# Reading a Nanobody Interface on an Endonuclease Domain-Containing Protein

A tyrosine near the front of the target's first helix is the landmark of this site: an aromatic ring with a polar hydroxyl, close to a lysine, a strand and a run of loops. The target is an endonuclease domain-containing protein from Bacteroidia, and the binder is a nanobody of 126 residues. The structures and outcomes here are all computed, not measured, so experiments could tell a different story.

Each step below applies one or two mutations to the template, meaning the best design so far. Try to answer each question before reading on.

Target sequence: MKYSEIKARASELRKNQTPSEKLLWQNLRKHKLIGKKFLRQHPIVYESRGNEHFFFVPDFYCAQVKLAVELDGKIHEKTIERDTHRDSILNSMGIRIVRINNEELMDMDSVLKRIELALKQ

Starting nanobody, the first template: QVQLVESGGGLVQAGGSLRLSCAASGRIFSIVQVGWFRQAPGKEREIVGAIDLYENATYYADSVRGRVTISRDYAQNTVYLQMNSLKPEDTAVYYCAANNVIGDDDLGDEEDYQYWGQGTQVTVSS

Here is the predicted structure of the unmutated complex.
Amino acid sequence: MKYSEIKARASELRKNQTPSEKLLWQNLRKHKLIGKKFLRQHPIVYESRGNEHFFFVPDFYCAQVKLAVELDGKIHEKTIERDTHRDSILNSMGIRIVRINNEELMDMDSVLKRIELALKQ
Amino acid sequence: QVQLVESGGGLVQAGGSLRLSCAASGRIFSIVQVGWFRQAPGKEREIVGAIDLYENATYYADSVRGRVTISRDYAQNTVYLQMNSLKPEDTAVYYCAANNVIGDDDLGDEEDYQYWGQGTQVTVSS
């Protein structure tokens, strides 16, 4: 995907928040969790071949500690091998991933404590 | 995974010019933006300027606008900070930093940069 197309897609994702994304974002925005800055729906480029760029768009990302947070709104069928490959690439970049099921947001204090522990590692 | 090394610092007379270099190595394909920062003794580190590597767009802090130019060399994976009309208040340790996130800010904040060089001292004598 070309750079300009990636930027346009990310802008669209930021405009179209799920309820779960909105709920967690209200607790992460403006440095609310231990003073760390999170970005929402910003692409991370992990490979480029000429004008073709390969990227990952975490739901939330803290660049200071290279921590991505992903909400499970993806149902799916996405196989463990695909997720494992993506995780392997991101780990090679030093990016850690915390995955949170949408149902876990019913206990926001527990979710925030888990993210906080990951931020401190 | 990305290593940055600054060079080109030193002592220069007021009114003079200096070019700093930031050489990148490692997983350089992921770098989206390079920023130049400086920290004077007893002060907070501040951004000087940035370049978006995919769009070749440059951004500058108001404190240095018109006196600095950021450029790049694709073949050497190097970003330059050309500083002209240097003043004693430009004395600082200068850092280059890299960001692999596609953002929508002109300069970004220090917290957005994930990879940092060791810094190079610039001293401007009166």
């Amino acid at each position: 995907m070309k750079y300009s197309e990636i930027k346009a897609r990310a802008s669209e994702l930021r405009k179209n928040q799920t309820p779960s994304e909105k709920l967690l974002w209200q607790n992460l925005r403006k440095h609310k969790l231990i003073g760390k800055k999170f970005l929402r729906q910003h692409p991370i480029v992990y490979e480029s071949r000429g004008n073709e760029h390969f990227f990952f768009v975490p739901d939330f990302y803290c660049a200071q500690v290279k921590l991505a947070v992903e909400l499970d709104g993806k149902i799916h069928e996405k196989t463990i091998e695909r997720d494992t490959h993506r995780d392997s690439i991101l780990n090679s970049m030093g990016i850690r991933i915390v995955r949170i099921n949408n149902e876990e947001l019913m206990d926001m204090d527990s979710v925030l404590k888990r993210i906080e522990l990951a931020l401190k590692q | 995974q990305v290593q940055l090394v600054e060079s080109g610092g030193g002592l220069v007379q007021a009114g003079g010019s200096l070019r700093l270099s930031c050489a990148a190595s490692g997983r350089i394909f992921s770098i989206v933006q390079v920023g130049w920062f400086r920290q004077a003794p007893g002060k907070e580190r501040e951004i000087v300027g940035a370049i978006d590597l995919y769009e070749n767009a440059t951004y500058y802090a108001d404190s240095v606008r018109g006196r600095v130019t950021i450029s790049r060399d694709y073949a050497q994976n190097t970003v330059y900070l050309q500083m002209n009309s240097l003043k004693p208040e430009d004395t600082a340790v200068y850092y280059c930093a890299a960001n692999n996130v596609i953002g929508d800010d002109d300069l970004g904040d220090e917290e957005d940069y994930q990879y940092w060089g060791q810094g190079t001292q610039v001293t401007v004598s009166s």

## Step 1: F29S

What happens when F29, an aromatic residue in CDR1, becomes a small polar serine?

Result: predicted binding is essentially unchanged, and the template stays as it was. F29 makes only slight contact with the target's V45 and S48. In the variant, the backbone of S29 hydrogen-bonds to S48, including its backbone. Nearby, the binder's S30 gains packing on Y46, while V101 loses its contact with I44. The phenylalanine ring probably had little contact to give up.

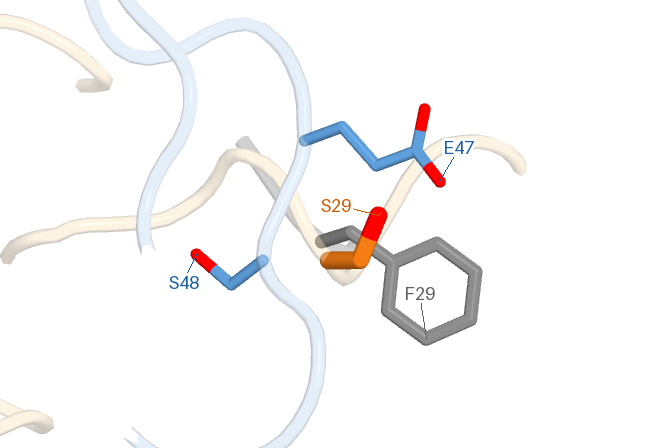
F29S, with the old side chain in gray, the new one in orange and the target's E47 and S48 in blue. In every panel, a dashed line is a polar contact in that particular model; only those that persist from model to model count as bonds in the text.

## Step 2: V32S and N100R

V32 sits in CDR1 and N100 in CDR3. What if the first becomes serine and the second arginine?

Result: this pair is expected to hurt badly, so neither mutation is kept. In the template, V32 packs against the target's Y3, and N100 pairs backbone to backbone with V45. The model cannot place the variant reliably, so its new contacts are unknown. Serine offers less greasy surface than valine and arginine is far bulkier than asparagine; either could be the cause, and this step cannot separate them.

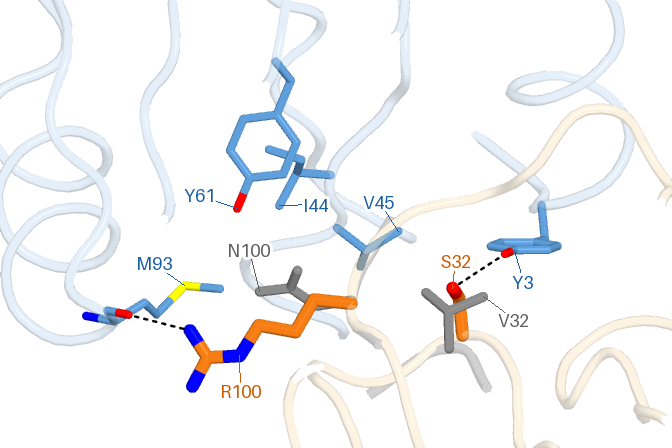
V32S and N100R, shown with the target's Y3, I44, V45, Y61 and M93.

## Step 3: V101Q and I102R

Two neighboring greasy residues in CDR3 become polar glutamine and charged arginine. Does the loop cope?

Result: the variant underperforms by a wide margin in silico, and the template stands. V101 packs on the target's H42, I44 and Y61. I102 reaches Y3, I6, K7, P43 and V45, and its backbone bonds to that of P43. No trustworthy arrangement emerges for the replacements. A likely reason is that polar and charged groups suit this largely greasy surface poorly, though the two mutations' shares are unknown.

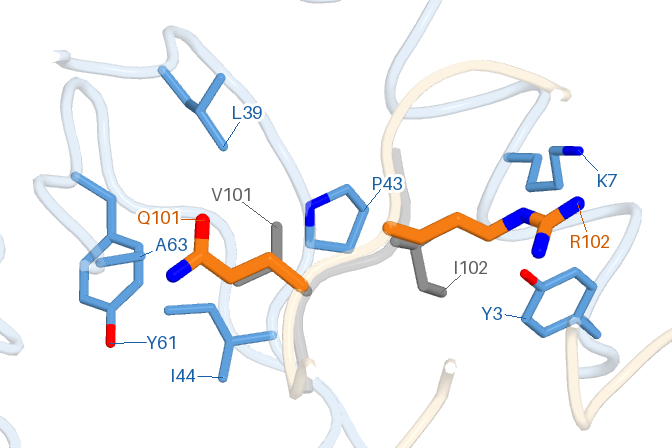
V101Q and I102R, laid onto the earlier design's pose, with the target's Y3, K7, L39, P43, I44, Y61 and A63.

## Step 4: Y54I

Y54 in CDR2 is aromatic and carries a hydroxyl. What does a purely aliphatic isoleucine do there?

Result: predicted binding is improved, and Y54I joins the template. The tyrosine packs on the target's Y3 and H53 and hydrogen-bonds to S48. Isoleucine keeps the packing but drops that bond. Elsewhere, F29 gains a backbone pairing with S48, S30 packs on Y46, and the binder's D104 forms a salt bridge with R14. Against this, V32 leaves Y3, E55 loses its salt bridge with K7, and V101 leaves I44. Greasy contact may be what matters most at position 54, but the mixed changes do not settle it.

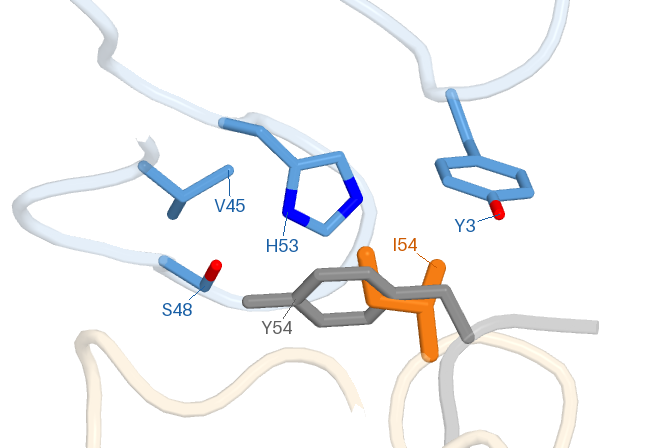
Y54I, shown with the target's Y3, V45, S48 and H53.

## Step 5: E111D

E111, in CDR3, keeps its negative charge but loses some length as aspartate. Does length matter?

Result: predicted binding is about the same, so the template does not change. Glutamate hydrogen-bonds to the target's H31 and packs on K37 and Q64. Aspartate does all of this and adds a hydrogen bond to Q64. The retained charge next to K37 plausibly explains why the swap is tolerated.

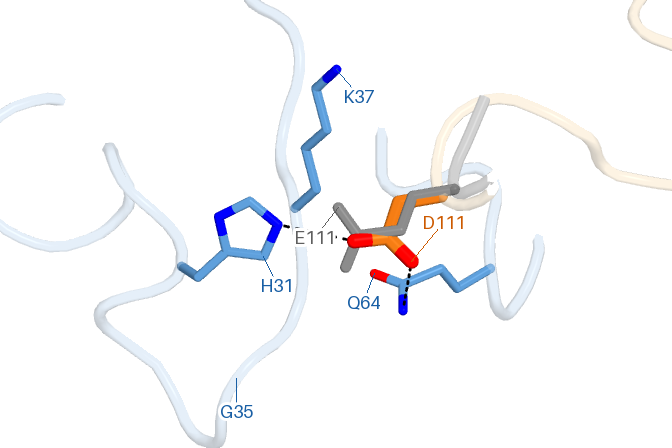
E111D, shown with the target's H31, G35, K37 and Q64.

## Step 6: V101T

Threonine is nearly the same shape as valine but has a hydroxyl. Can it replace V101 in CDR3?

Result: it is expected to hurt greatly, and valine remains. In this template V101 packs on the target's H42 and Y61. The model offers no dependable placement for T101, so what replaces those contacts cannot be read. Since the two side chains are so close in size, the added polarity is the likelier problem.

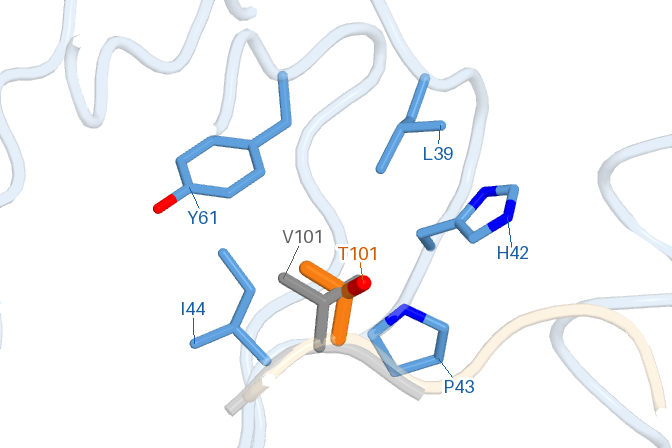
V101T, shown with the target's L39, H42, P43, I44 and Y61.

## Step 7: E55Y

In CDR2, acidic E55 gives way to a large, neutral tyrosine. Is the trade a good one?

Result: the variant falls far behind the template in silico and is set aside. E55 packs on the target's Y3. The predicted pose of the tyrosine version is too uncertain to interpret. Loss of negative charge near K7, or the added bulk, might be to blame.

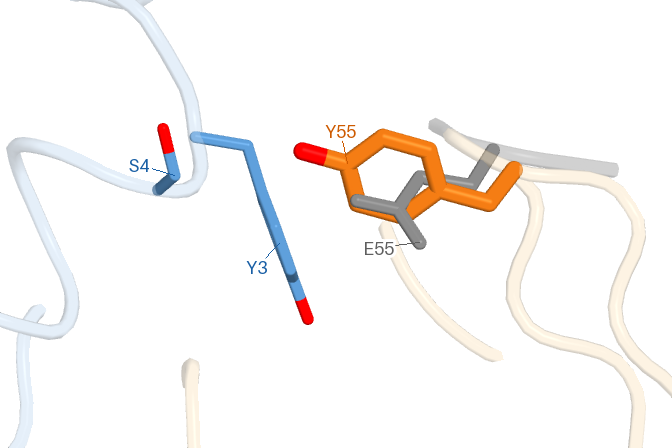
E55Y, shown with the target's Y3 and S4.

## Step 8: I102V and E111D

Here I102 is trimmed by one carbon to valine, while E111D returns alongside it. How does the pair fare?

Result: predicted binding is reduced, and neither mutation is carried forward. I102 packs on the target's Y3, I6, K7, P43 and V45; V102 holds Y3, I6 and P43 and keeps the backbone bond to P43. D111 bonds to H31 and Q64 and packs on K37 and Q64, as before, and E55 regains its salt bridge with K7. Because E111D alone made no difference on this template, the drop more likely traces to the smaller side chain at 102, or to the combination.

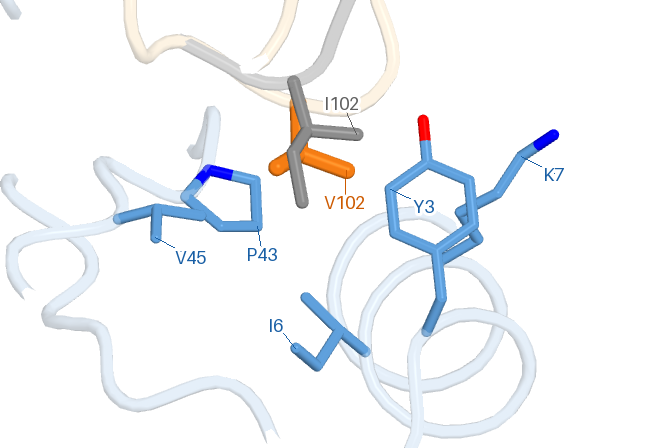
I102V, from the step pairing it with E111D, with the target's Y3, I6, K7, P43 and V45.

## Step 9: R27F and G103W

R27 in CDR1 loses its charge to phenylalanine, and G103 in CDR3 gains a very large ring. What follows?

Result: the pair is expected to hurt severely, so the template is kept. R27 hydrogen-bonds to the backbone of the target's Y46 and to S92, and packs on S92 and M93. G103 only grazes K7 and H42. The variant's pose cannot be trusted. Phenylalanine cannot make the arginine's hydrogen bonds, which may contribute, but the tryptophan is an equally open suspect.

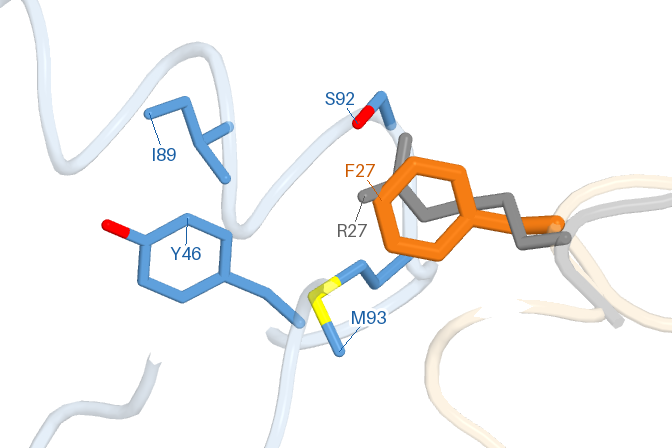
R27F, from the step pairing it with G103W, with the target's Y46, I89, S92 and M93.

## Step 10: I102Y and G103N

What if the tip of CDR3 takes an aromatic tyrosine at 102 and an asparagine at 103?

Result: the variant does far worse in silico, and both mutations are dropped. I102 still has its broad packing on the target's Y3, I6, K7, P43 and V45, plus the backbone bond to P43, while G103 has only glancing contact. No clear picture of the new loop is available. Tyrosine may be too bulky for the space isoleucine fills, but the asparagine is not ruled out.

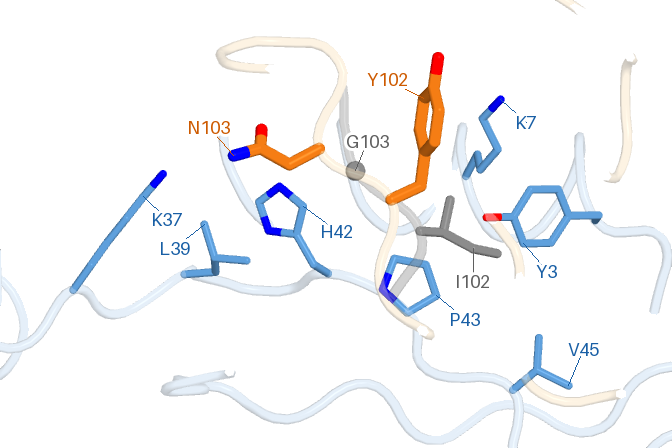
I102Y and G103N, shown with the target's Y3, K7, K37, L39, H42, P43 and V45.

## Step 11: V32M and E55R

V32 in CDR1 becomes a longer greasy methionine, and E55 in CDR2 reverses its charge to arginine. Is that acceptable?

Result: predicted binding is strongly reduced, and the template holds. V32 packs on the target's V45 here, and E55 on Y3. Neither replacement is placed with any certainty. A positive charge close to K7 would be expected to repel it, which makes E55R a plausible culprit, yet V32M has not been tested alone.

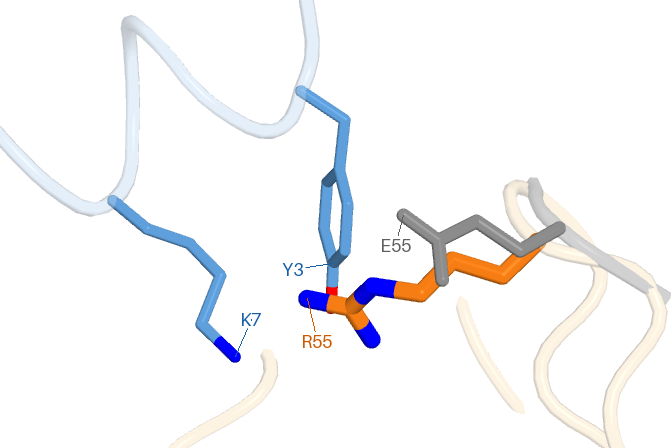
E55R, from the step pairing it with V32M, laid onto the earlier design's pose, with the target's Y3 and K7.

## Step 12: I102V and Q114A

I102V comes back, now with Q114, also in CDR3, cut down to alanine. What does this pairing do?

Result: the variant greatly outperforms the template in silico, and both mutations are carried forward. V102 again holds the target's Y3, I6 and P43, giving up K7 and V45. Q114 had bonded to Y61 and packed on Y61, A63 and K66; A114 keeps A63 and K66, and its backbone bonds to K66. Q1 and N100 now pack on M93, E55 regains its salt bridge with K7, and D104 loses its bridge to R14. The smaller alanine may let the loop settle, but the pair's gain cannot be assigned to either mutation.

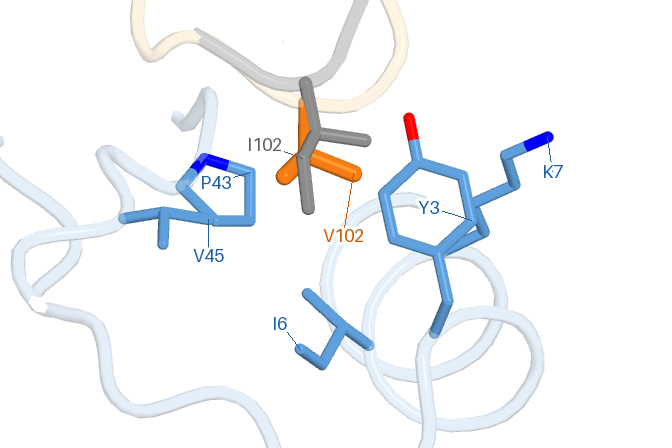
I102V, from the step pairing it with Q114A, with the target's Y3, I6, K7, P43 and V45.

## Step 13: F29L and I54T

F29 in CDR1 becomes leucine, and I54 in CDR2 becomes the more polar threonine. Which way does it go?

Result: predicted binding barely moves, and the template is retained. L29 keeps its backbone bond to the target's S48 but loses the backbone-to-backbone one. T54 still packs on Y3, leaves H53 and bonds to K7. S30 gains packing on V45 and N100 a bond to its backbone, while Q1 leaves M93 and R27 loses its bonds to Y46 and S92. Gains and losses may simply offset each other.

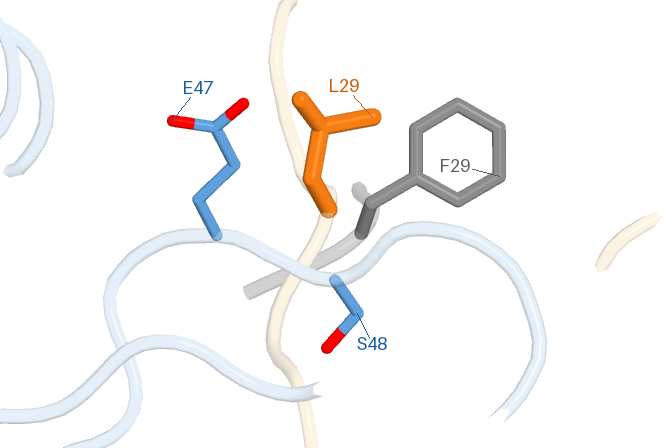
F29L, from the step pairing it with I54T, with the target's E47 and S48.

## Step 14: G103R

G103 in CDR3 has no side chain. Does a long, charged arginine find a partner?

Result: there is no real change in predicted binding, and glycine stays. Glycine lightly touches the target's Y3 and H42; arginine lightly touches K7 and H42, and V101 loses its contact with L39. The new side chain apparently finds little to hold.

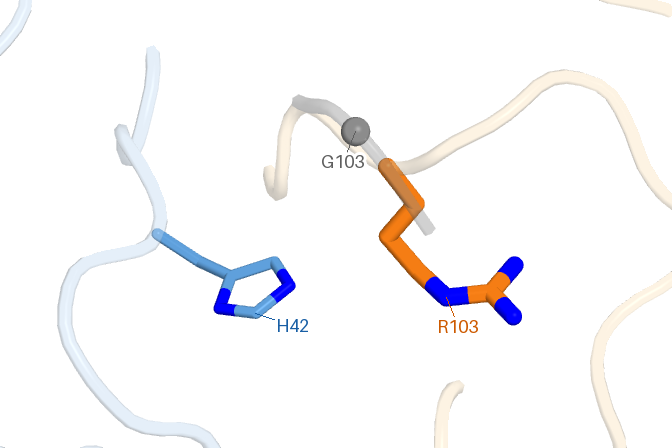
G103R, shown with the target's H42.

## Step 15: R27Y

R27 in CDR1 now becomes tyrosine, which is aromatic but can still hydrogen-bond. Is it a fair substitute?

Result: it is expected to hurt, so arginine remains. Y27 keeps the bond to the backbone of the target's Y46 and packs on Y46, I89, S92 and M93, a wider spread than before, but the bond to S92 is gone. S30 and Y115 gain contact with M93, whereas Q1 leaves it and F29 loses a backbone bond to S48. The missing polar contacts may outweigh the extra packing.

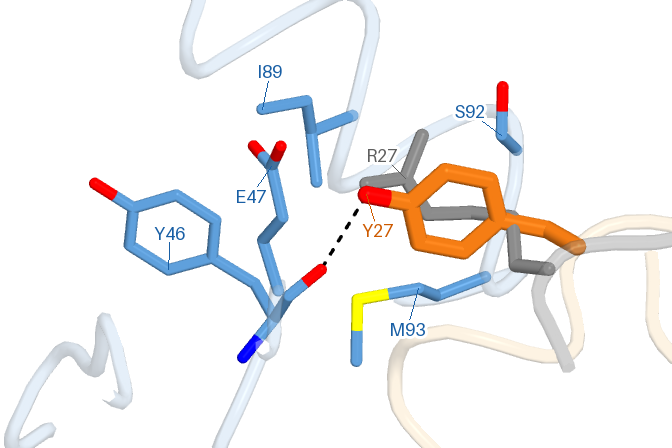
R27Y, shown with the target's Y46, E47, I89, S92 and M93.

## Step 16: D52N

D52 in CDR2 swaps its negative charge for a neutral amide of almost the same size. Does that matter?

Result: predicted binding is improved, and D52N enters the template. D52 scarcely meets the target's Y3, while N52 hydrogen-bonds to it. The binder's D105 also gains a salt bridge with K7, and V101 loses L39. A neutral polar group may simply suit the tyrosine better here.

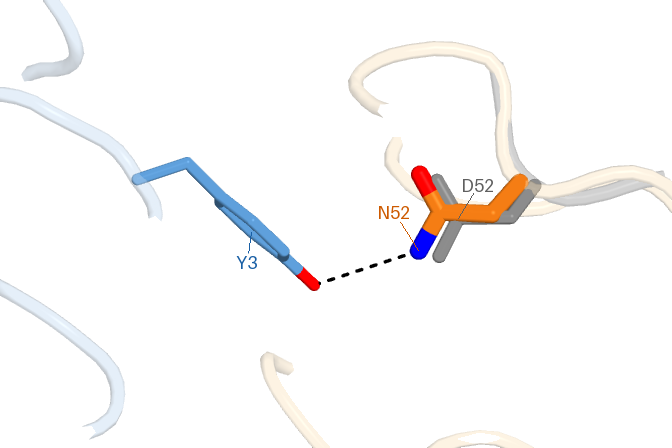
D52N, shown with the target's Y3.

## Step 17: E111D

The glutamate-to-aspartate swap in CDR3 is repeated on the updated template. Does the new background alter its effect?

Result: predicted binding again stays level, and E111 is kept. As before, aspartate preserves the bond to the target's H31 and the packing on K37 and Q64, and adds a bond to Q64. That extra bond brings no visible benefit; the shared negative charge probably matters more.

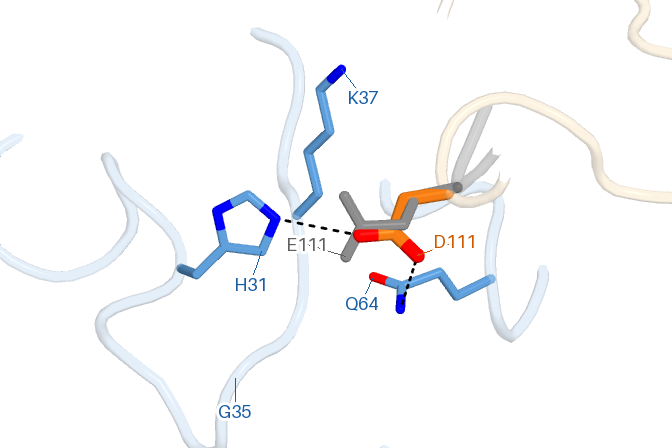
E111D on the updated template, with the target's H31, G35, K37 and Q64.

## Step 18: V101T

Threonine is tried once more at V101 in CDR3, on the updated template. Is it accepted now?

Result: the variant underperforms in silico, and valine stays. This time the pose is readable. T101 bonds to the backbone of the target's P43 and packs on I44 and Y61, but leaves H42. Meanwhile N52 loses its bond to Y3, and V102 its packing on Y3 and I6. The polar hydroxyl gains a bond, yet it seems to come at the neighbors' expense.

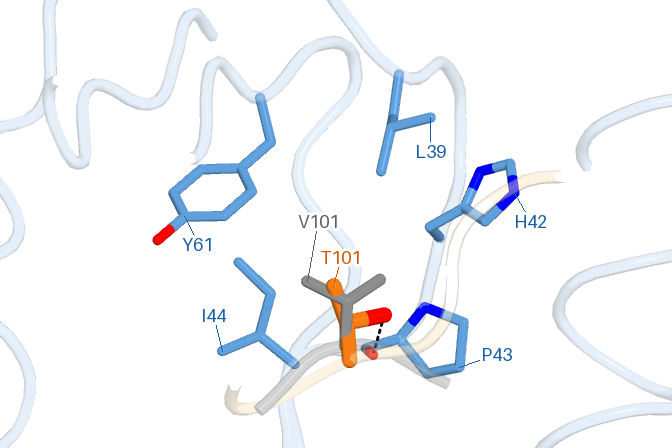
V101T on the updated template, with the target's L39, H42, P43, I44 and Y61.

## The overall best design

The best design is the template reached with D52N. It differs from the start by D52N, Y54I, I102V and Q114A, and is predicted to bind far better.

Final nanobody: QVQLVESGGGLVQAGGSLRLSCAASGRIFSIVQVGWFRQAPGKEREIVGAINLIENATYYADSVRGRVTISRDYAQNTVYLQMNSLKPEDTAVYYCAANNVVGDDDLGDEEDYAYWGQGTQVTVSS

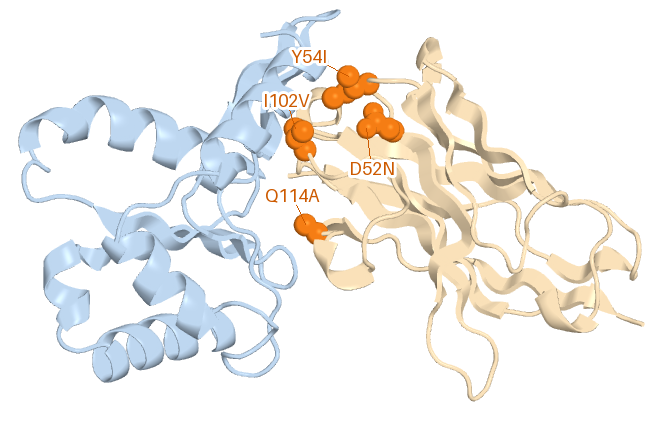
The whole final complex, with the target in pale blue, the binder in pale orange and the side chains that differ from the start as orange spheres.

## What this target wants from a binder

The predictions favor a greasy CDR3 tip. Position 101 wants valine: threonine lost on both templates, and glutamine failed as part of a pair. Position 102 wants a compact aliphatic side chain. Valine there did worse beside D111 but was in the much-improved pair with A114, so its own value is unsettled; arginine and tyrosine appeared only in failing pairs.

Around the target's Y3, the predictions favor asparagine over aspartate at 52 and isoleucine over tyrosine at 54, with threonine at 54 tolerated alongside F29L. Glutamate at 55 looks important beside Y3 and K7: tyrosine failed alone, and arginine failed in a pair.

Arginine at 27 suits the Y46 and S92 edge better than tyrosine does. An acid at 111, long or short, suits H31 and K37. D109 and D112 also bridge K37 in the final model, but neither was varied. Alanine at 114 is promising, though tested only with I102V.

Positions 29 and 103 look more forgiving, since F29S and G103R changed little. V32 and N100 were altered only in failing pairs, so caution is sensible there. Above all, avoid putting polar groups at 101 or giving up the acid at 55.